# Side-chain preferences of a minibinder against Leptospira PilT

A phenylalanine set in a loop, beside a helical surface of leucines and aspartates, was the most distinctive residue of the site examined on the twitching motility protein PilT from Leptospira.

Target sequence: MELKFLLDTNVVIDQLANELPKSGADFIDNLFPAISVVSKIELLGWHKASKEDIERIQTFISLALVLPLEEDVVQETIRLRQAYKIKTPDAIIAATALVHGLTLVSRNVPDFSSISNLNVIDPWKL

Starting 69-residue minibinder: MTLTEEIVAEYKAHTAAIIEHQSDDPGLRYHRRELWYALRGGAPEERKREILREARERLAAFRAAVAAQ

Predicted starting complex, target first:
Amino acid sequence: MELKFLLDTNVVIDQLANELPKSGADFIDNLFPAISVVSKIELLGWHKASKEDIERIQTFISLALVLPLEEDVVQETIRLRQAYKIKTPDAIIAATALVHGLTLVSRNVPDFSSISNLNVIDPWKL
Amino acid sequence: MTLTEEIVAEYKAHTAAIIEHQSDDPGLRYHRRELWYALRGGAPEERKREILREARERLAAFRAAVAAQ
Repeated sequence: MELKFLLDTNVVIDQLANELPKSGADFIDNLFPAISVVSKIELLGWHKASKEDIERIQTFISLALVLPLEEDVVQETIRLRQAYKIKTPDAIIAATALVHGLTLVSRNVPDFSSISNLNVIDPWKL
Repeated sequence: MTLTEEIVAEYKAHTAAIIEHQSDDPGLRYHRRELWYALRGGAPEERKREILREARERLAAFRAAVAAQ
């Protein structure tokens, strides 16, 4: 199965804005991308987004696997919130990666690196 | 279907073929990426249509090769 990576919200934004270095952008362009439903909400809920921004976001989301906030993810999010100093949106993203056995693609490695069994890759350092 | 919708559909068809056959076929992966670049970038419509045509041809050839096995 090719589904191995979960993108955090900021990575999606940076990719769509062409702000990643070439190596990181190339890596992401070749993935079978997955995102949490939290990231879908954050991306489409951007009140200052231009019509062009929304269209690019909608196209990306249509090609990605959007992973729902089901009960197993909810329970893992609760566990992470009790075990670590982590804000709820980040906890949901981390929990989604853990439940589905995915590597998280995020620039914010330090905030996630303490979480046991979570693999994190920084697309800015590839 | 709009051109954008056709490109999205073809991208999904390439993705499905790669997954279904667990394929490392470089042609399928190359054209899947080119379809994504067409969607992400500001390429002229003529170039987008060319990308779509080439991707369709590659997937058809892949499916024919698989069927011959």

All structures and outcomes were computed rather than measured, with each effect judged by comparing one predicted interface against another. Every variant was made from the best design so far, called the reference, and ranked against it.

At the start, binder helix 1 laid V8, Y11 and K12 against target L63, and T15, I18 and I19 against the loop phenylalanine, target F32. Binder helix 2 contributed R29, R32, W36, Y37, L39 and R40.

## Helix 2 and the target's helical surface

The binder edit R40F greatly increased predicted affinity. The arginine had formed a hydrogen bond with target N18 and a salt bridge with target D29. Phenylalanine instead nestled among target L16, T59, F60 and L63, while its backbone hydrogen-bonded to target R56. Covering this largely nonpolar patch apparently outweighed the loss of the polar bonds and of some packing by binder K12, W36 and Y37. This variant became the reference.

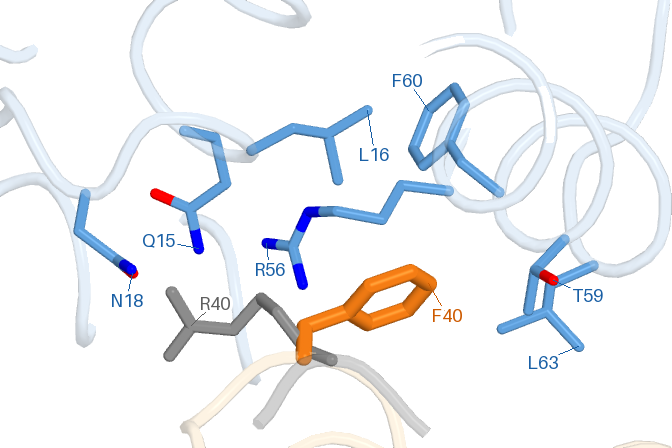
R40F is shown with the old side chain in gray, the new one in orange and target residues, including L16, N18, F60 and L63, in blue. These views use one predicted model apiece and draw its polar contacts as dashes; the text follows the consensus of the predictions, so the two can differ.

W36L, one helical turn away, ranked far lower. The tryptophan had hydrogen-bonded to target D29 and rested against D29, F60 and L63, whereas the leucine variant could not be placed reliably. In this background, the large indole and its hydrogen-bond donor may have helped to seat the helix.

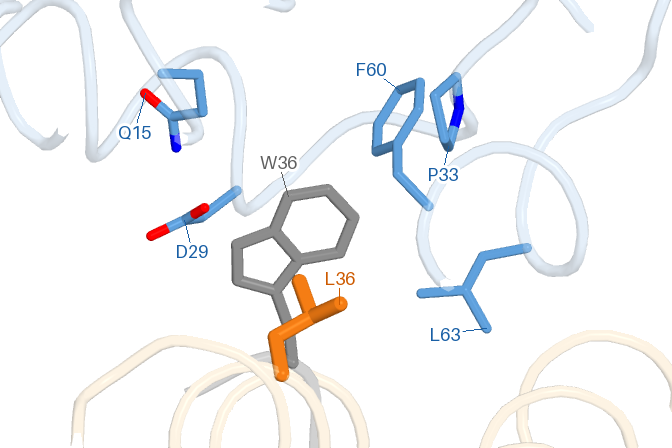
W36L is shown beside target D29, F60 and L63.

With R33N, the modelled interface deteriorated sharply. In the reference, binder R33 lay against target D26 and formed a salt bridge with it. The shorter, neutral asparagine hydrogen-bonded to target N30 instead, probably a poor exchange for the charge pair.

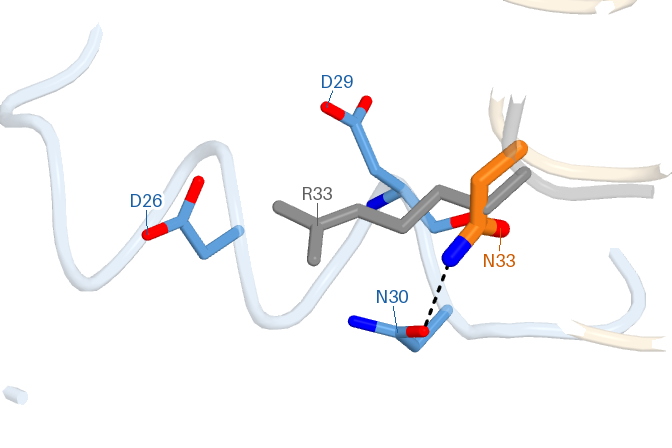
R33N appears with target D26, D29 and N30.

F40M was predicted to be highly damaging. Methionine kept the backbone bond to target R56 and still met T59, F60 and L63, but no longer reached L16. New contacts from binder V8, W36 and Y37 did not compensate, suggesting that a flexible chain filled the patch less well than a rigid ring.

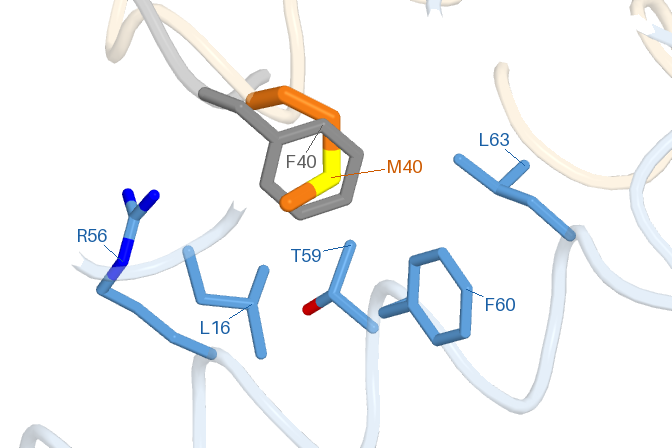
F40M is drawn among target L16, T59, F60 and L63.

## Around target F32 and S62

Predicted affinity fell steeply with R32I. Binder R32, on helix 2, had hydrogen-bonded to the backbone of target L31 and leaned on target F32. Isoleucine, whose side chain cannot donate such a bond, found no lasting partner. Packing of binder I18 on target F32 and of binder W36 on target D29 also disappeared, so the disturbance seemed to spread.

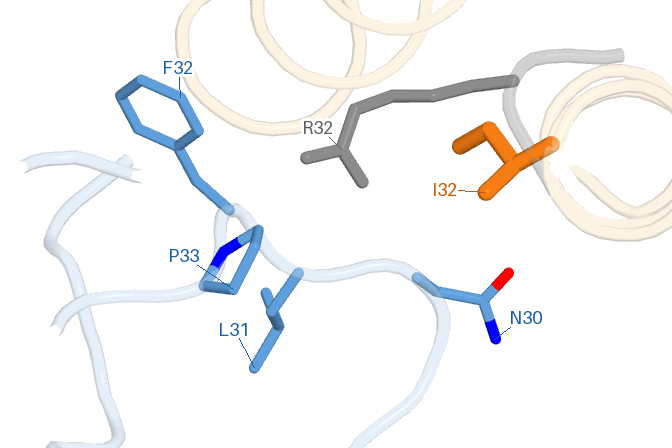
R32I is shown near target L31, F32 and P33.

T15D, on helix 1, ranked far below the reference. Threonine had sat against target F32, and the aspartate variant gave no dependable binding arrangement. A likely cause was the cost of stripping water from a carboxylate next to an aromatic ring.

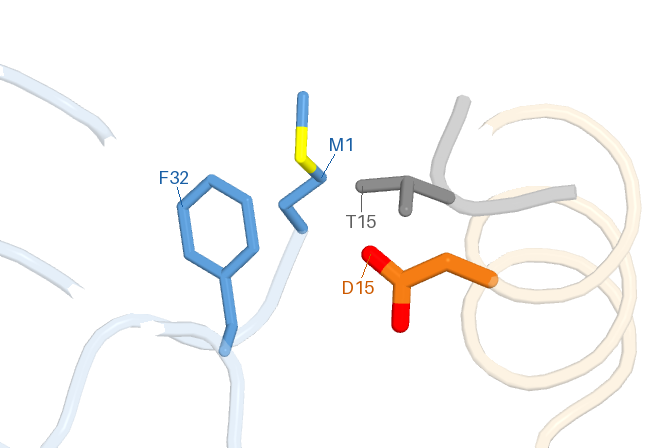
T15D appears beside target M1 and F32.

The edit K12A caused a large deterioration of the modelled interface. Lysine had reached from helix 1 to hydrogen-bond with the backbone of target S62. With alanine, which offers neither that reach nor a side-chain donor, the binder's placement became uncertain, possibly because an anchor had gone.

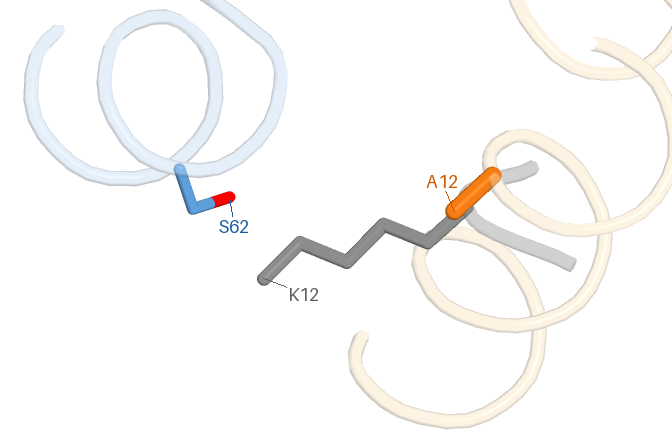
K12A is drawn with target S62.

I18H decreased predicted affinity substantially. Both isoleucine and histidine touched target F32 from helix 1, so the contacts alone did not explain the result. The more polar imidazole may have suited this surface less well than an aliphatic chain.

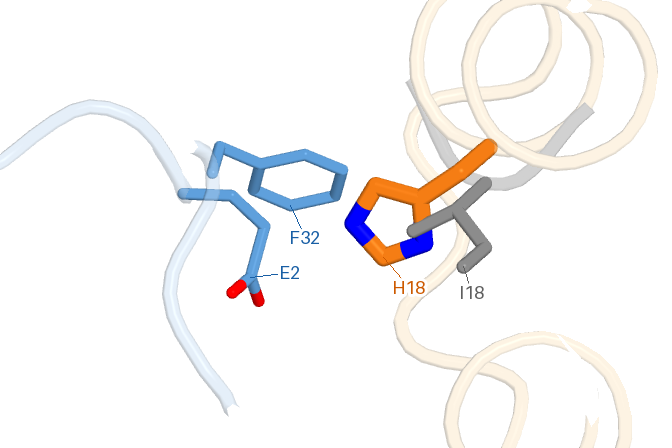
I18H is shown with target E2 and F32.

## The patch around target L16 and F60

F40N ranked far lower than the reference, which still carried only R40F. The ring's packing against target L16, T59, F60 and L63 gave way to a complex that could not be modelled with confidence. A small polar amide was presumably a poor cover for these side chains.

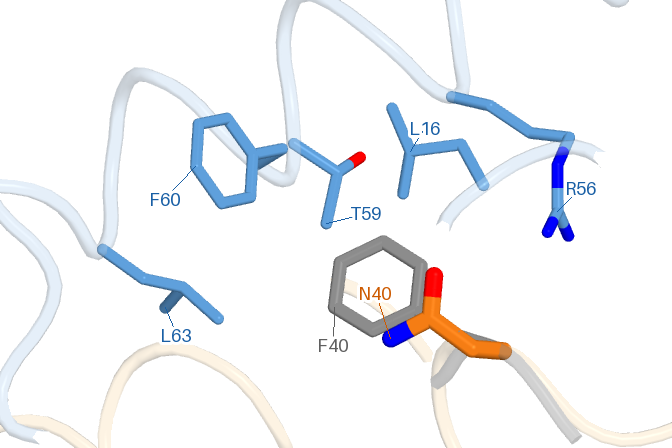
F40N, laid onto the reference's pose, is shown with target L16, T59, F60 and L63.

The modelled interface also deteriorated severely with F40W. Although tryptophan is aromatic, this variant had no well-defined placement on the patch that phenylalanine had occupied. Together with methionine and asparagine, it suggested that size and shape mattered here as well as nonpolar character.

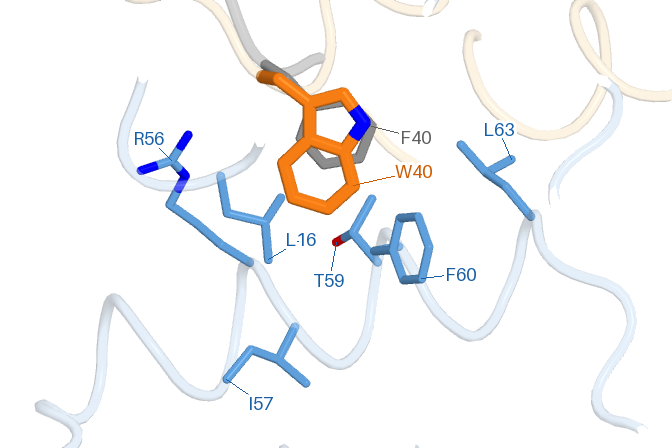
F40W appears among target L16, I57, F60 and L63.

## The target's loop and N-terminus

R32D was predicted to be very damaging. Where arginine had engaged target F32 and the backbone of L31, aspartate left the binding geometry unresolved. Like isoleucine, it is too short to match arginine's reach and lacks a side-chain donor for a backbone carbonyl, which could account for both outcomes.

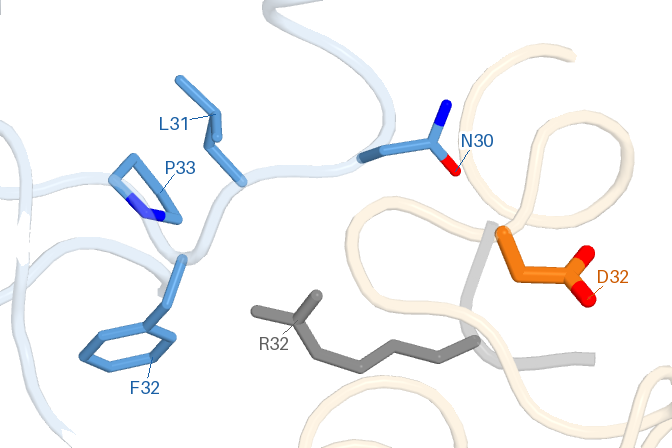
R32D is drawn near target N30, L31, F32 and P33.

I18V decreased predicted affinity, though less than I18H had. Valine, one carbon smaller than isoleucine, lost the contact with target F32 and made no other consistently, so it was probably too short. Binder W36 also lost its hydrogen bond and packing with target D29, although that need not have caused the decline.

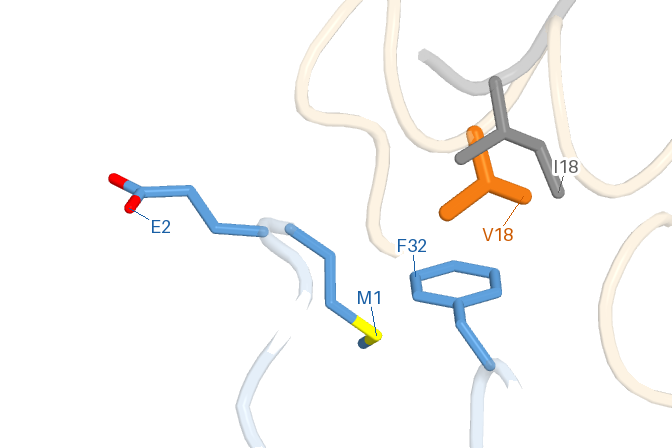
I18V is shown beside target M1, E2 and F32.

With I18L, the modelled interface improved. Leucine, which branches farther from the backbone than isoleucine, exchanged target F32 for target M1. Binder I19 and R32 also gained contact with M1, and R32 added a hydrogen bond to the backbone of target D29. Meanwhile binder R32 left target F32, and binder W36 released target D29. The new cluster around the methionine plausibly outweighed these losses, and I18L joined R40F in the reference.

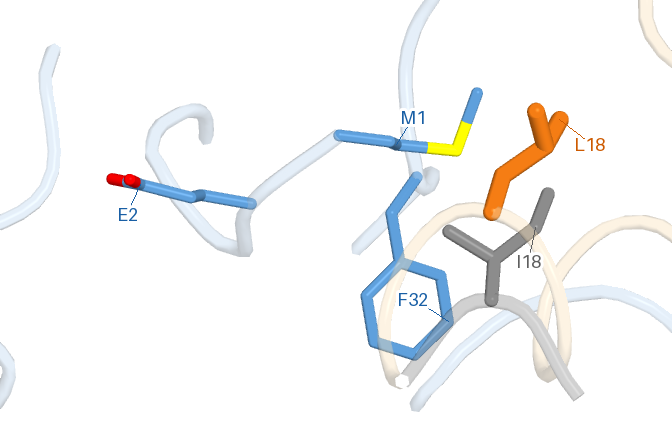
I18L is shown beside target M1, E2 and F32.

## The flanks of the site

K12R left the ranking essentially unchanged. Arginine made the same hydrogen bond to the backbone of target S62 as lysine. Set against the alanine result, this implied that either long, positively charged donor could serve. The reference retained K12.

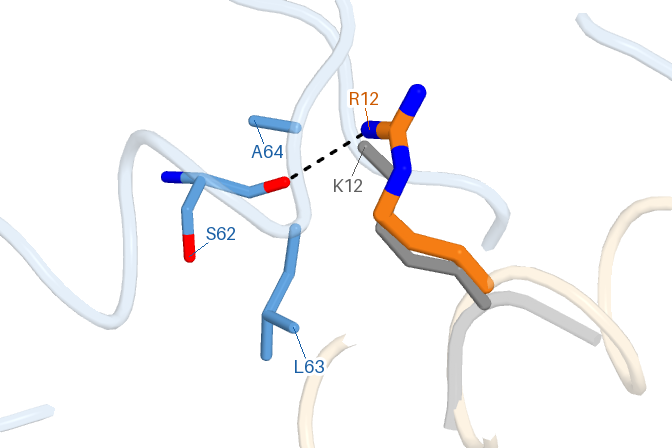
K12R appears with target S62, L63 and A64.

W36L, now made in the reference containing L18, was predicted to be advantageous. The tryptophan had been resting on target Q15, L16, F60 and L63, and leucine lay against target D29 instead. The same edit had ranked far lower before, and the two backgrounds differed only by I18L. One interpretation is that the indole, having already lost its hydrogen bond to D29, had become replaceable by a smaller side chain. W36L was carried forward.

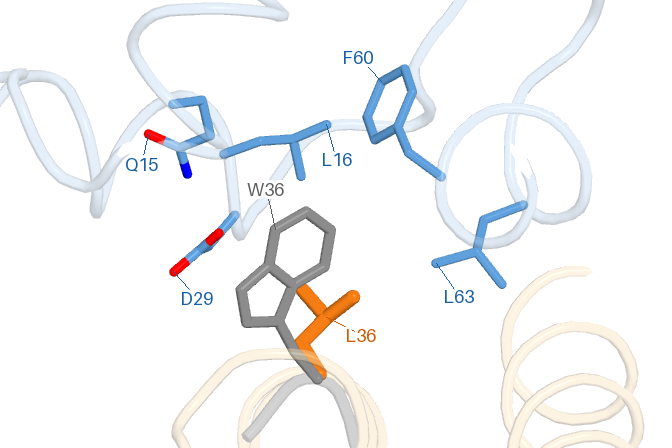
W36L is drawn with target Q15, L16, D29, F60 and L63.

V8N brought a large decrease in predicted affinity. Valine had met target L63 from helix 1, but the asparagine variant could not be positioned reliably. A polar amide is a poor partner for leucine and is also unfavorable within a helix, and either property may have contributed.

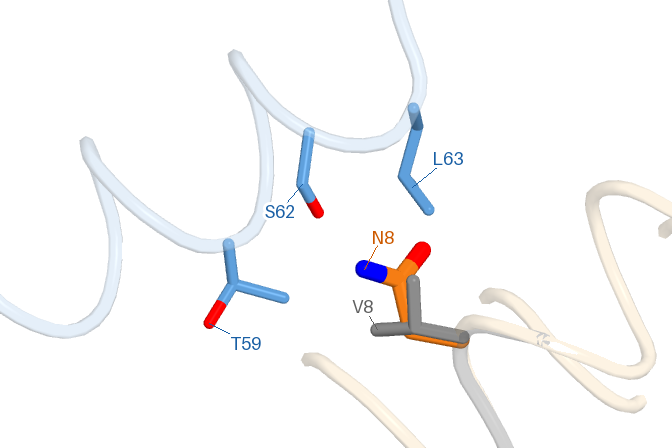
V8N, laid onto the reference's pose, appears with target T59, S62 and L63.

R33I ranked much lower. Arginine had formed its salt bridge with target D26 while lying against target D29, and no trustworthy arrangement emerged with isoleucine. Both a polar and a nonpolar neutral replacement had thus fared badly, pointing to a need for positive charge near these aspartates.

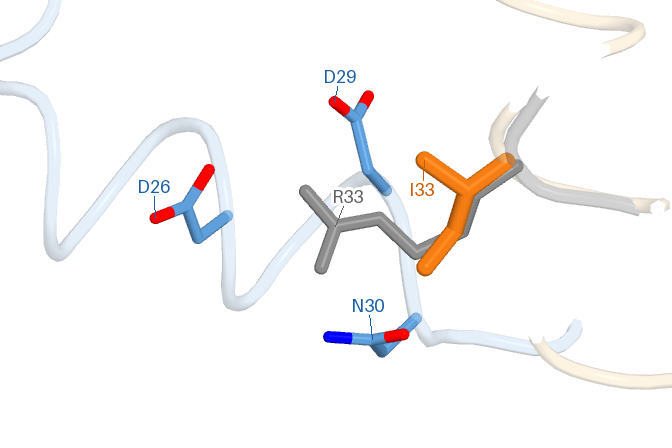
R33I, superimposed on the reference's pose, is shown with target D26, D29 and N30.

The modelled interface deteriorated greatly with L18V. Leucine had contacted target M1, whereas valine left the binder without a clear placement. As in the earlier background, valine probably lacked the reach this position required.

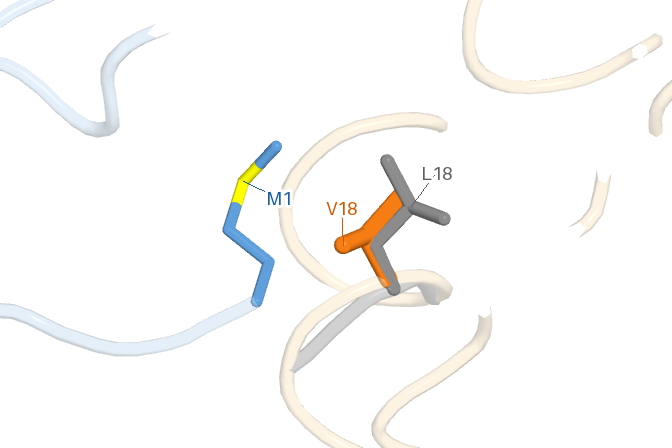
L18V, laid onto the reference's pose, is drawn with target M1.

## The interface as a whole

The best design combined I18L, W36L and R40F. It ranked far above the start, and its interface was predicted with confidence.

Final sequence: MTLTEEIVAEYKAHTAALIEHQSDDPGLRYHRRELLYALFGGAPEERKREILREARERLAAFRAAVAAQ

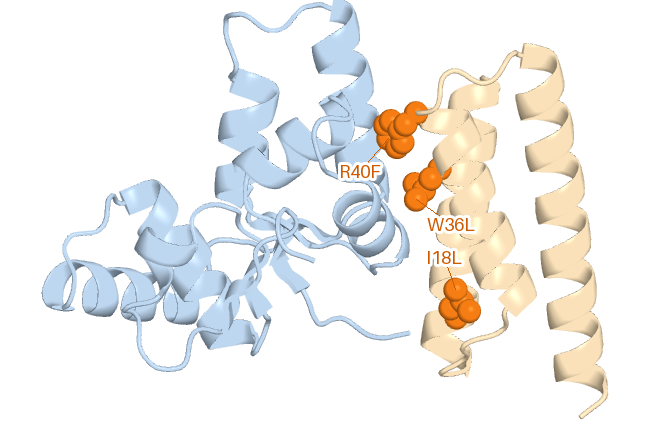
The whole final complex is shown with the target in pale blue, the binder in pale orange and the side chains that differ from the start as orange spheres.

On binder helix 2, the predictions favored phenylalanine at position 40, covering target L16, T59, F60 and L63, over arginine, methionine, asparagine or tryptophan. They also favored arginine at 32, bonded to the backbone of target L31, and at 33, paired with target D26. Position 36 depended on context, with tryptophan preferred alongside binder I18 and leucine alongside L18.

On binder helix 1, they favored nonpolar valine at 8 against target L63, lysine or arginine at 12 for the backbone of target S62, threonine at 15 against target F32, and leucine at 18 against target M1. Binder Y11, I19, S23 and L39 also touched the target but were never varied. The predictions argued against placing amides, histidine or negative charge at the nonpolar contacts tested, shortening position 18, or removing the long basic side chains at 12, 32 and 33.